# Shaping a minibinder for RspF

The target is the type III secretion protein RspF from Pseudomonas.

Target sequence: MSSTDAVQRRLDTYFQRATDNVNDAAMNAADTQSLDDMHAFVTSMNGMSVAVNAATQQTTAHHNLAKAIIDAMP

Starting binder sequence: MSDDEKFEADEAELNELAAEFNRVAEKIMDVLEEIEKNDDDPDKLGKPKELIVEAFKIFVKMRKTYKEILNQ

Every structure and outcome here comes from computed predictions, and none from measurement.

## The start of helix 1

It seems that F7L and E11P, placed together in the starting binder, are unfavorable to predicted binding. Binder F7 lies against target T59, T60 and H63, while the smaller leucine holds no lasting contact. Proline touches target T59 and T60 but loses glutamate's hydrogen bond to T60, and it may also strain the helix. Either change could be responsible. The starting binder remains the parent sequence, the one on which the next design is built.

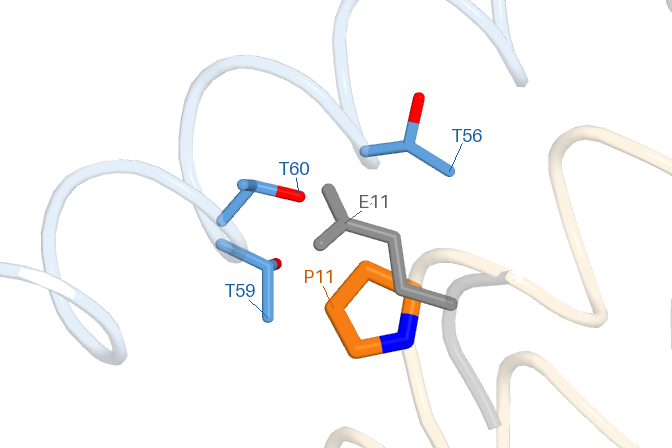
E11P beside target T56, T59 and T60, with the old side chain in gray, the new one in orange and target residues in blue. Throughout, dashed lines are the polar contacts of just the one model drawn; the description keeps to bonds found in a majority of the models.

## Along helix 2

Scoring of P48V, I52W and M62V places their predicted binding far below that of the parent sequence. Binder I52 rests on target M38 and F41, whereas tryptophan leaves M38 and spans V22, A26 and F41. V48 also loses target M38, and V62 adds target F15. The whole binder shifts, perhaps to accommodate the bulky tryptophan, and the changes are dropped.

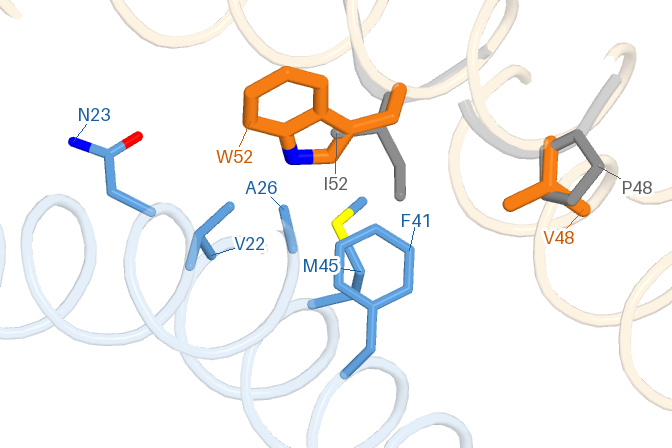
I52W and P48V near target V22, A26 and F41, with the old binder laid onto the new pose.

If F7L, F59I and Y66R are introduced, the predicted verdict for binding is a large impairment. The ring of binder F59 covers target T19, V22, N23 and M48, of which isoleucine keeps only V22. On helix 1, L7 again loses its hold. R66 forms a salt bridge with target D12, but that apparently cannot repay the lost aromatic packing. The parent sequence stays.

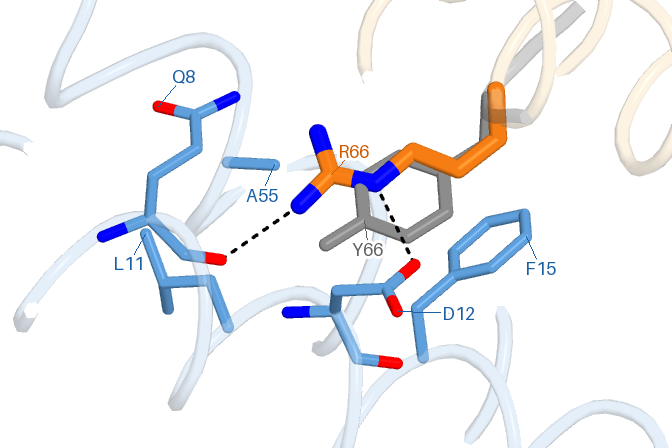
Y66R among target Q8, D12, F15 and A55.

Predicted binding by the design with P48A and Y66H surpasses that of the parent sequence. The contacts do not readily explain why. H66 stays against target F15 but gives up tyrosine's contact with A55 and its hydrogen bonds to Q8 and D12. A48 only grazes target M38, while binder I28 gains target M45. Alanine may suit helix 2 better than proline, though neither change is tested alone. Both enter the parent sequence.

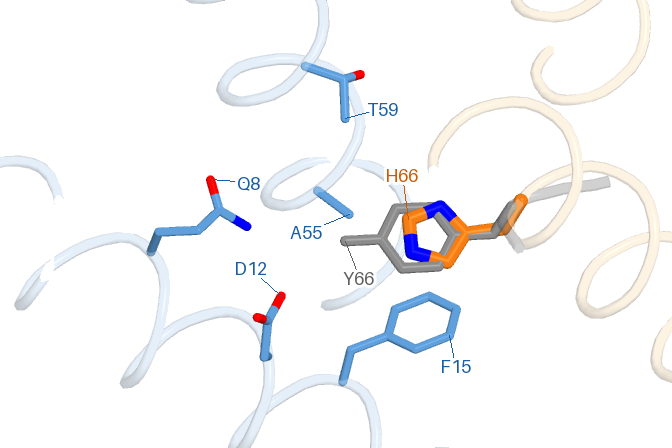
Y66H with target Q8, D12, F15 and A55.

## The contact face of helix 1

If you make E11Y, M29L and L70V, predicted binding goes down sharply. Y11 preserves glutamate's hydrogen bond to target T59 and adds packing against A55 and T59. However, binder D4 loses its salt bridge to target K67, and binder F7 loses target T60, so the ring may be unsettling its neighbors. L29 keeps target V42 but lets go of H39, and V70 loses a faint contact with target T59. None is kept.

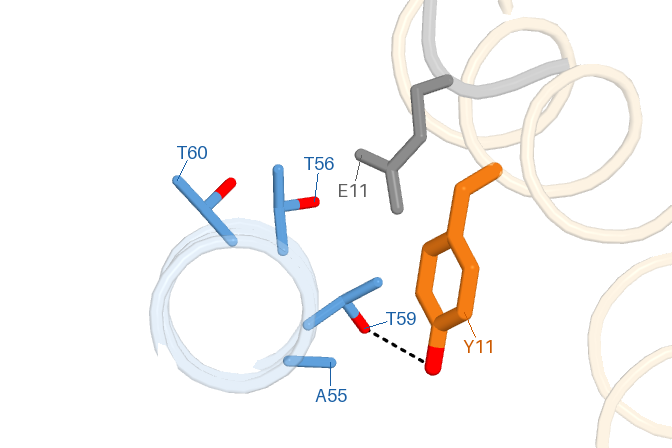
E11Y facing target A55, T56, T59 and T60.

It would seem that N22T, L32F and A48G leave predicted affinity far lower. In the parent sequence, N22 hydrogen-bonds to target S49 and L32 fits against target M38 and H39. The new design cannot be placed reliably on the target, so explanations are guesses: threonine may fall short, phenylalanine may crowd its site, or glycine may loosen helix 2. The parent sequence stands.

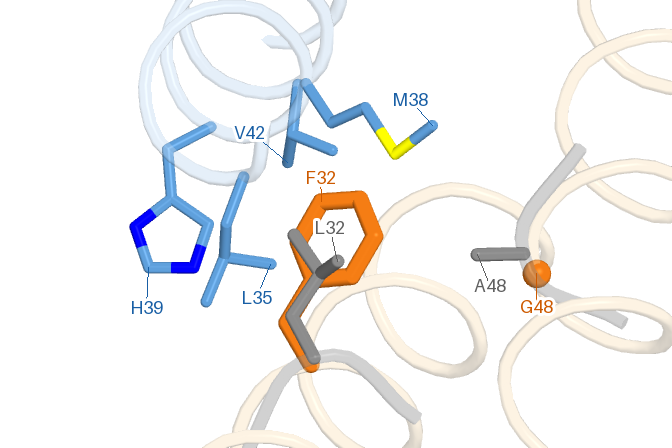
L32F and A48G with target L35, M38, H39 and V42.

## Positions facing target Q33 and V52

L45F and M62Y, placed in the parent sequence, appear strongly unfavorable to predicted binding. Beforehand, binder L45 brushes target L35 and binder M62 leans on target V52. Afterward, no dependable binding arrangement emerges. A rigid tyrosine may not fit where flexible methionine does, but its effect cannot be separated from that of L45F. Both are discarded.

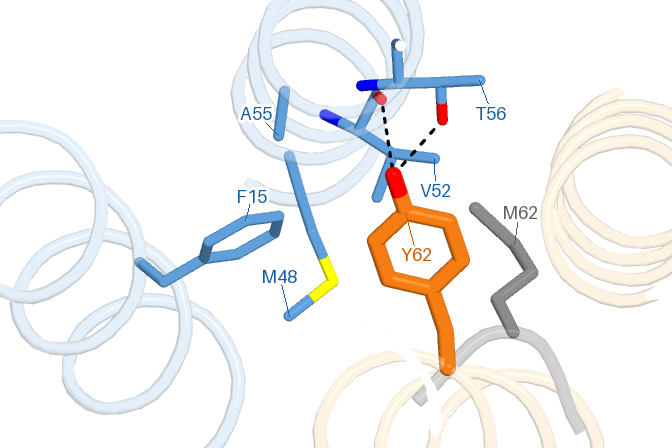
M62Y near target F15, M48, V52 and A55.

Scoring of E11W, N15S and K49R puts the design far below the parent sequence in predicted binding. W11 spreads over target A55, T56 and T59 without glutamate's hydrogen bond. As with tyrosine here, binder D4 loses its salt bridge and binder F7 loses target T60, again suggesting that a large ring disturbs this end. R49 still touches target Q33 but lacks lysine's hydrogen bond to it and contact with M38. Position 15 remains marginal, and nothing carries forward.

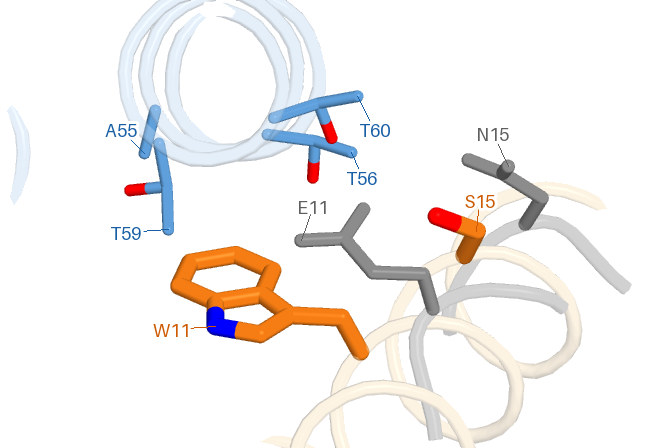
E11W and N15S opposite target A55, T56, T59 and T60.

With D40M, K49M and M62Q introduced, the computed verdict is much weaker binding. Binder D40, in the loop, only skims target L35, but the other positions have clearer jobs. Methionine cannot reproduce K49's hydrogen bond to target Q33, and glutamine offers a polar group to the nonpolar target V52. These are only possible causes, since the design's placement is too uncertain to show contacts. It is set aside.

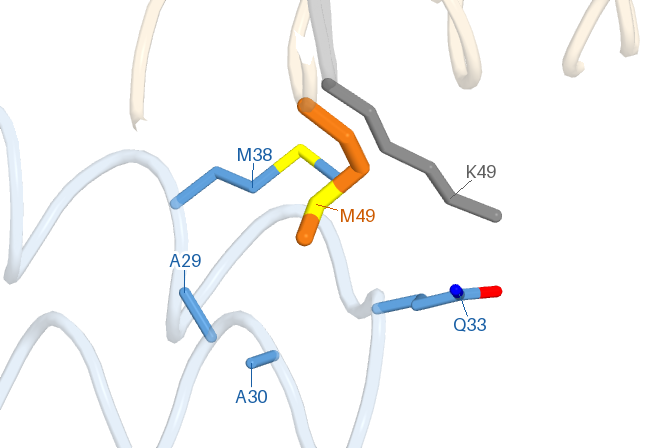
K49M beside target A29, A30, Q33 and M38.

Modelled binding by the design with F56Y, M62I and R63L exceeds that of the parent sequence. Y56 keeps its ring against target A26 and adds a hydrogen bond to N23, something phenylalanine's side chain cannot offer. L63 retains arginine's contact with target T19 and also meets F15, a natural partner for leucine. I62 sits more lightly on target V52 than methionine does and just reaches M48. Positions 56 and 63 are plausible sources of the gain, though neither is isolated. All three changes join the parent sequence.

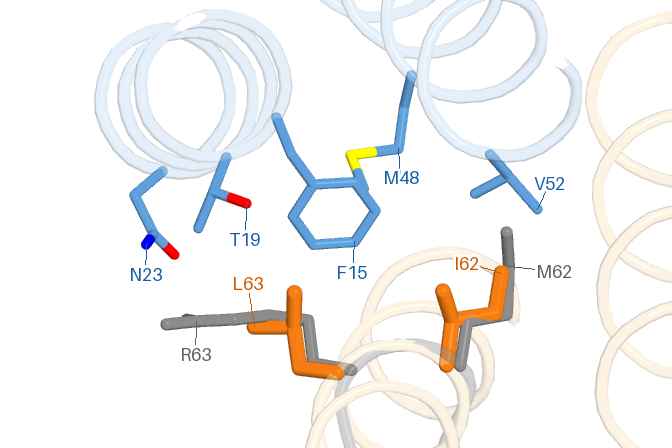
R63L and M62I with target F15, T19, M48 and V52.

## The hydrophobic middle and its edges

If you make A18V, I52V and L70V, predicted binding stays about where it is. V18 turns a glancing contact with target V52 into closer packing. Binder V52 holds target M38 and F41, as isoleucine does, and adds A29. Position 70 stays peripheral, while binder K49 loses its hydrogen bond to target Q33. Small gains and losses may cancel, and the parent sequence is retained.

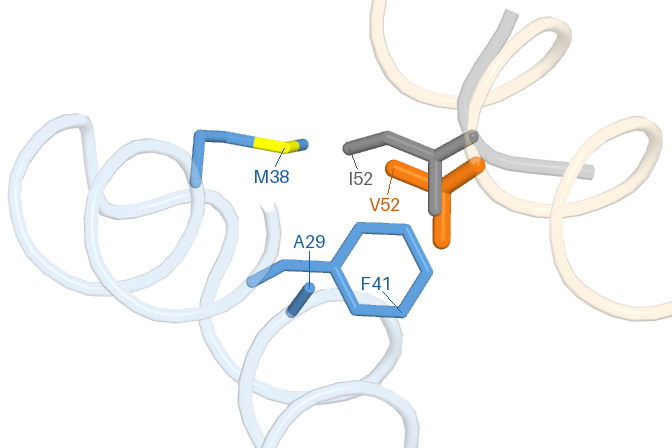
I52V against target A29, M38 and F41.

A18V, V31T and L70V would seem to leave predicted affinity essentially unchanged. V18 again settles against target V52, position 31 has no persistent target contact with either side chain, and V70 loses leucine's faint touch on target Q8 and T59. Extra packing at position 18 appears to buy little. The changes are not adopted.

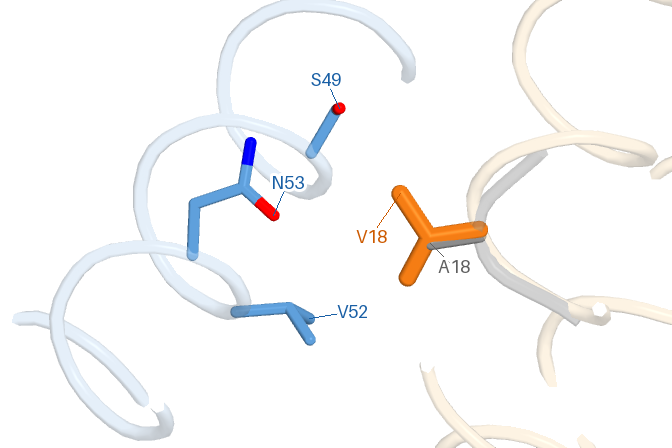
A18V near target S49, V52 and N53.

It seems that E8K and L14E are inconsequential for predicted binding. Binder position 8 does not engage the target with either charge. E14 preserves leucine's contact with target V52 and adds a hydrogen bond to T56, probably because glutamate's carbon stem can pack while its tip finds a polar partner. The parent sequence is unchanged.

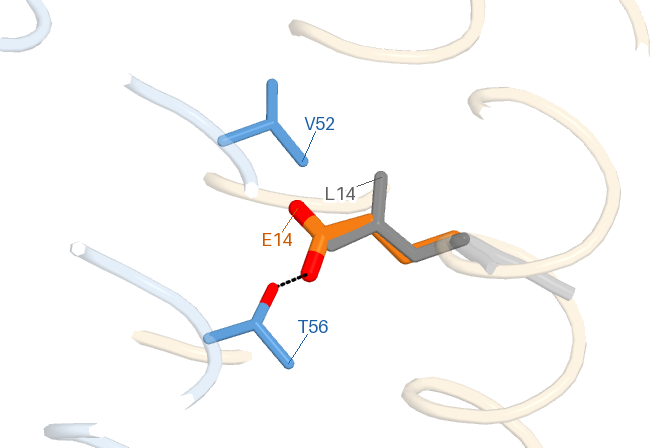
L14E alongside target V52 and T56.

Scoring of A18V, I52V and A55G places predicted binding level with the parent sequence. V18 meets target V52 as before, and binder V52 keeps target M38 and F41. Without alanine's methyl group, G55 scarcely reaches target F41 and M45. Binder V24 now contacts M45, which may compensate. The design is not carried forward.

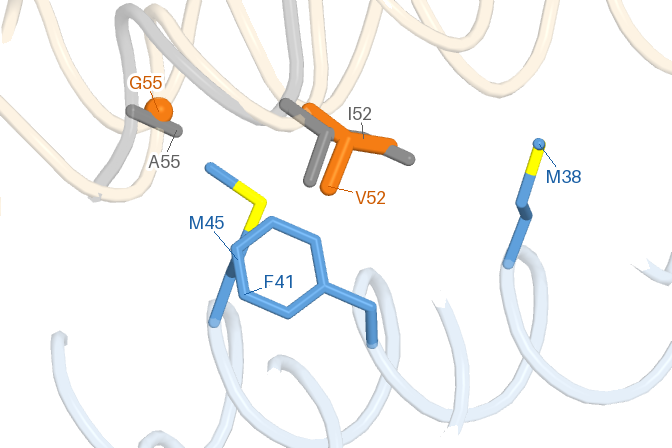
I52V and A55G facing target M38, F41 and M45.

If D3K, I52V and A55G are introduced, the predicted verdict is no real change in binding. Binder position 3 has no lasting target contact before or after. Positions 52 and 55 behave as in the previous design, and binder V24 again picks up target M45. The smaller pair thus appears tolerable without A18V, but the parent sequence stays.

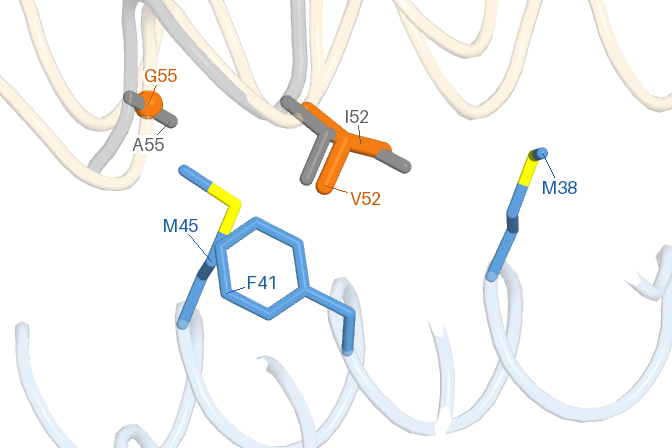
I52V and A55G with target M38, F41 and M45.

## Aromatic contacts and the surrounding surface

Predicted binding by the design with L14F, E36K and F59W trails far behind that of the parent sequence. Originally, binder L14 touches target V52, E36 hydrogen-bonds to target H39, and F59 sits among target T19, V22, N23 and M48. The larger rings may overfill their sites, and lysine cannot accept a hydrogen bond as glutamate can. With no trustworthy model of the complex, the cause remains open. None is kept.

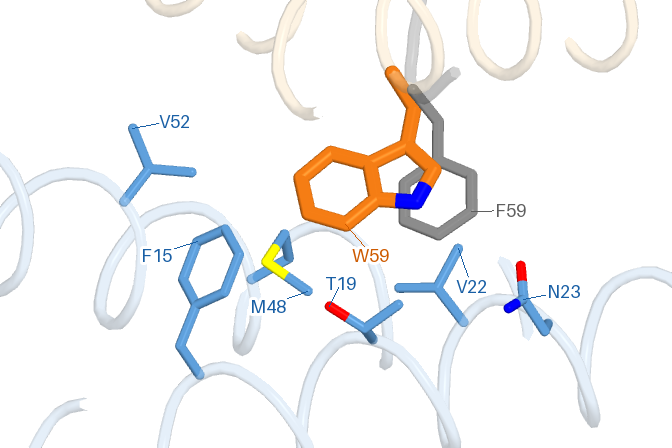
F59W among target T19, V22, N23 and M48.

If you make K47L and E54K, expected binding holds roughly steady. Neither of these helix 2 positions keeps a contact with the target, before or after, which probably explains why their charges matter so little. Binder I28 loses target F41 at no evident cost. The parent sequence remains.

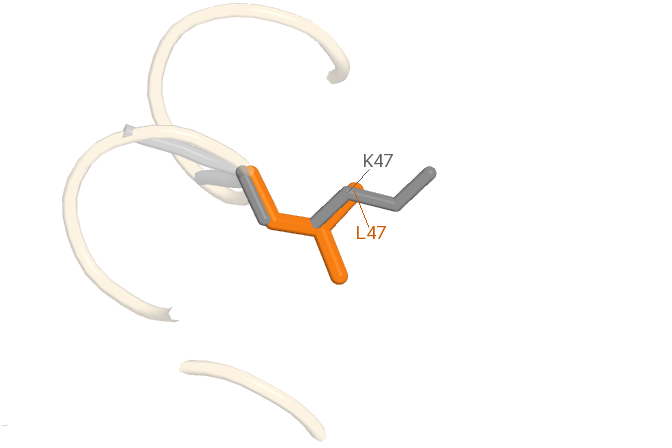
K47L, with no target residue close enough to be drawn.

It would seem that F21Y and H66M leave predicted affinity lower. Y21 keeps phenylalanine's contacts with target M45 and M48 and adds a hydrogen bond to the M45 backbone. M66 retains target F15 and adds A55. Elsewhere, binder F7 loses target T59 and binder I28 loses target F41, but each loss also occurs in a neutral design, so the contacts give no clear explanation. Placing a hydroxyl in a greasy patch may cost more than its bond returns. Both changes are dropped.

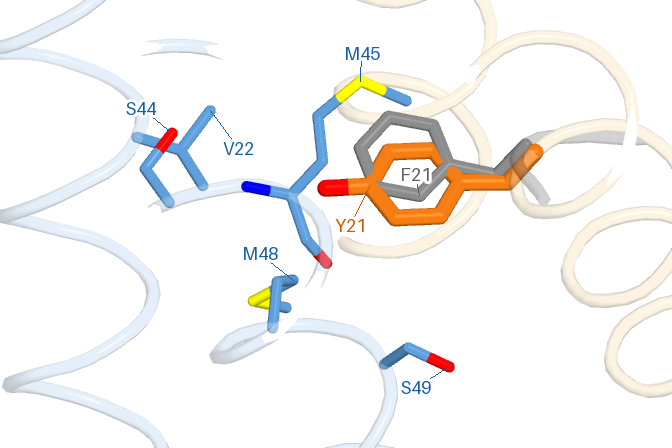
F21Y near target S44, M45, M48 and S49.

## The whole interface

The best design carries P48A, F56Y, M62I, R63L and Y66H. It is predicted to bind far better than the starting binder, and its interface is modelled with confidence.

Final binder sequence: MSDDEKFEADEAELNELAAEFNRVAEKIMDVLEEIEKNDDDPDKLGKAKELIVEAYKIFVKILKTHKEILNQ

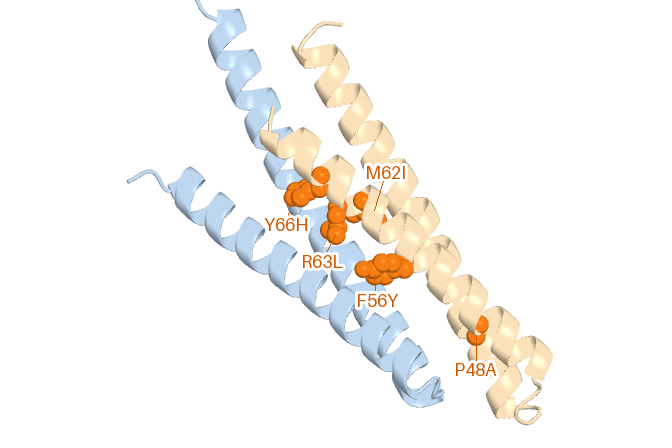
The final complex, with the target in pale blue, the binder in pale orange and side chains that differ from the start as orange spheres.

The predictions favor a long hydrophobic face shared between two helices. On helix 1, binder F7 covers target T59, T60 and H63, while binder F21, I28, M29 and L32 follow the target from M48 back to M38. On helix 2, they favor isoleucine or valine at 52 against target M38 and F41, and phenylalanine at 59 against target T19, V22, N23 and M48. The favored combinations add alanine at 48, a tyrosine at 56 that bonds to target N23, isoleucine at 62, and L63 and H66 against target F15.

Polar side chains complete the preferred interface: binder D4 pairs with target H63, E11 with target T59 and T60, N22 with target S49, E36 with target H39, and K49 with target Q33. Binder positions 3, 8, 31, 47 and 54 tolerate the changes tried.

The predictions disfavor designs that trade F7 or F59 for smaller aliphatic residues, put proline or a large ring at 11, or add aromatic bulk at 32, 52, 59 or 62. These changes all come in groups, so each warning is provisional. Overall, the predictions favor side chains that preserve the existing fit, and a new hydrogen bond or salt bridge is no guarantee of a better design.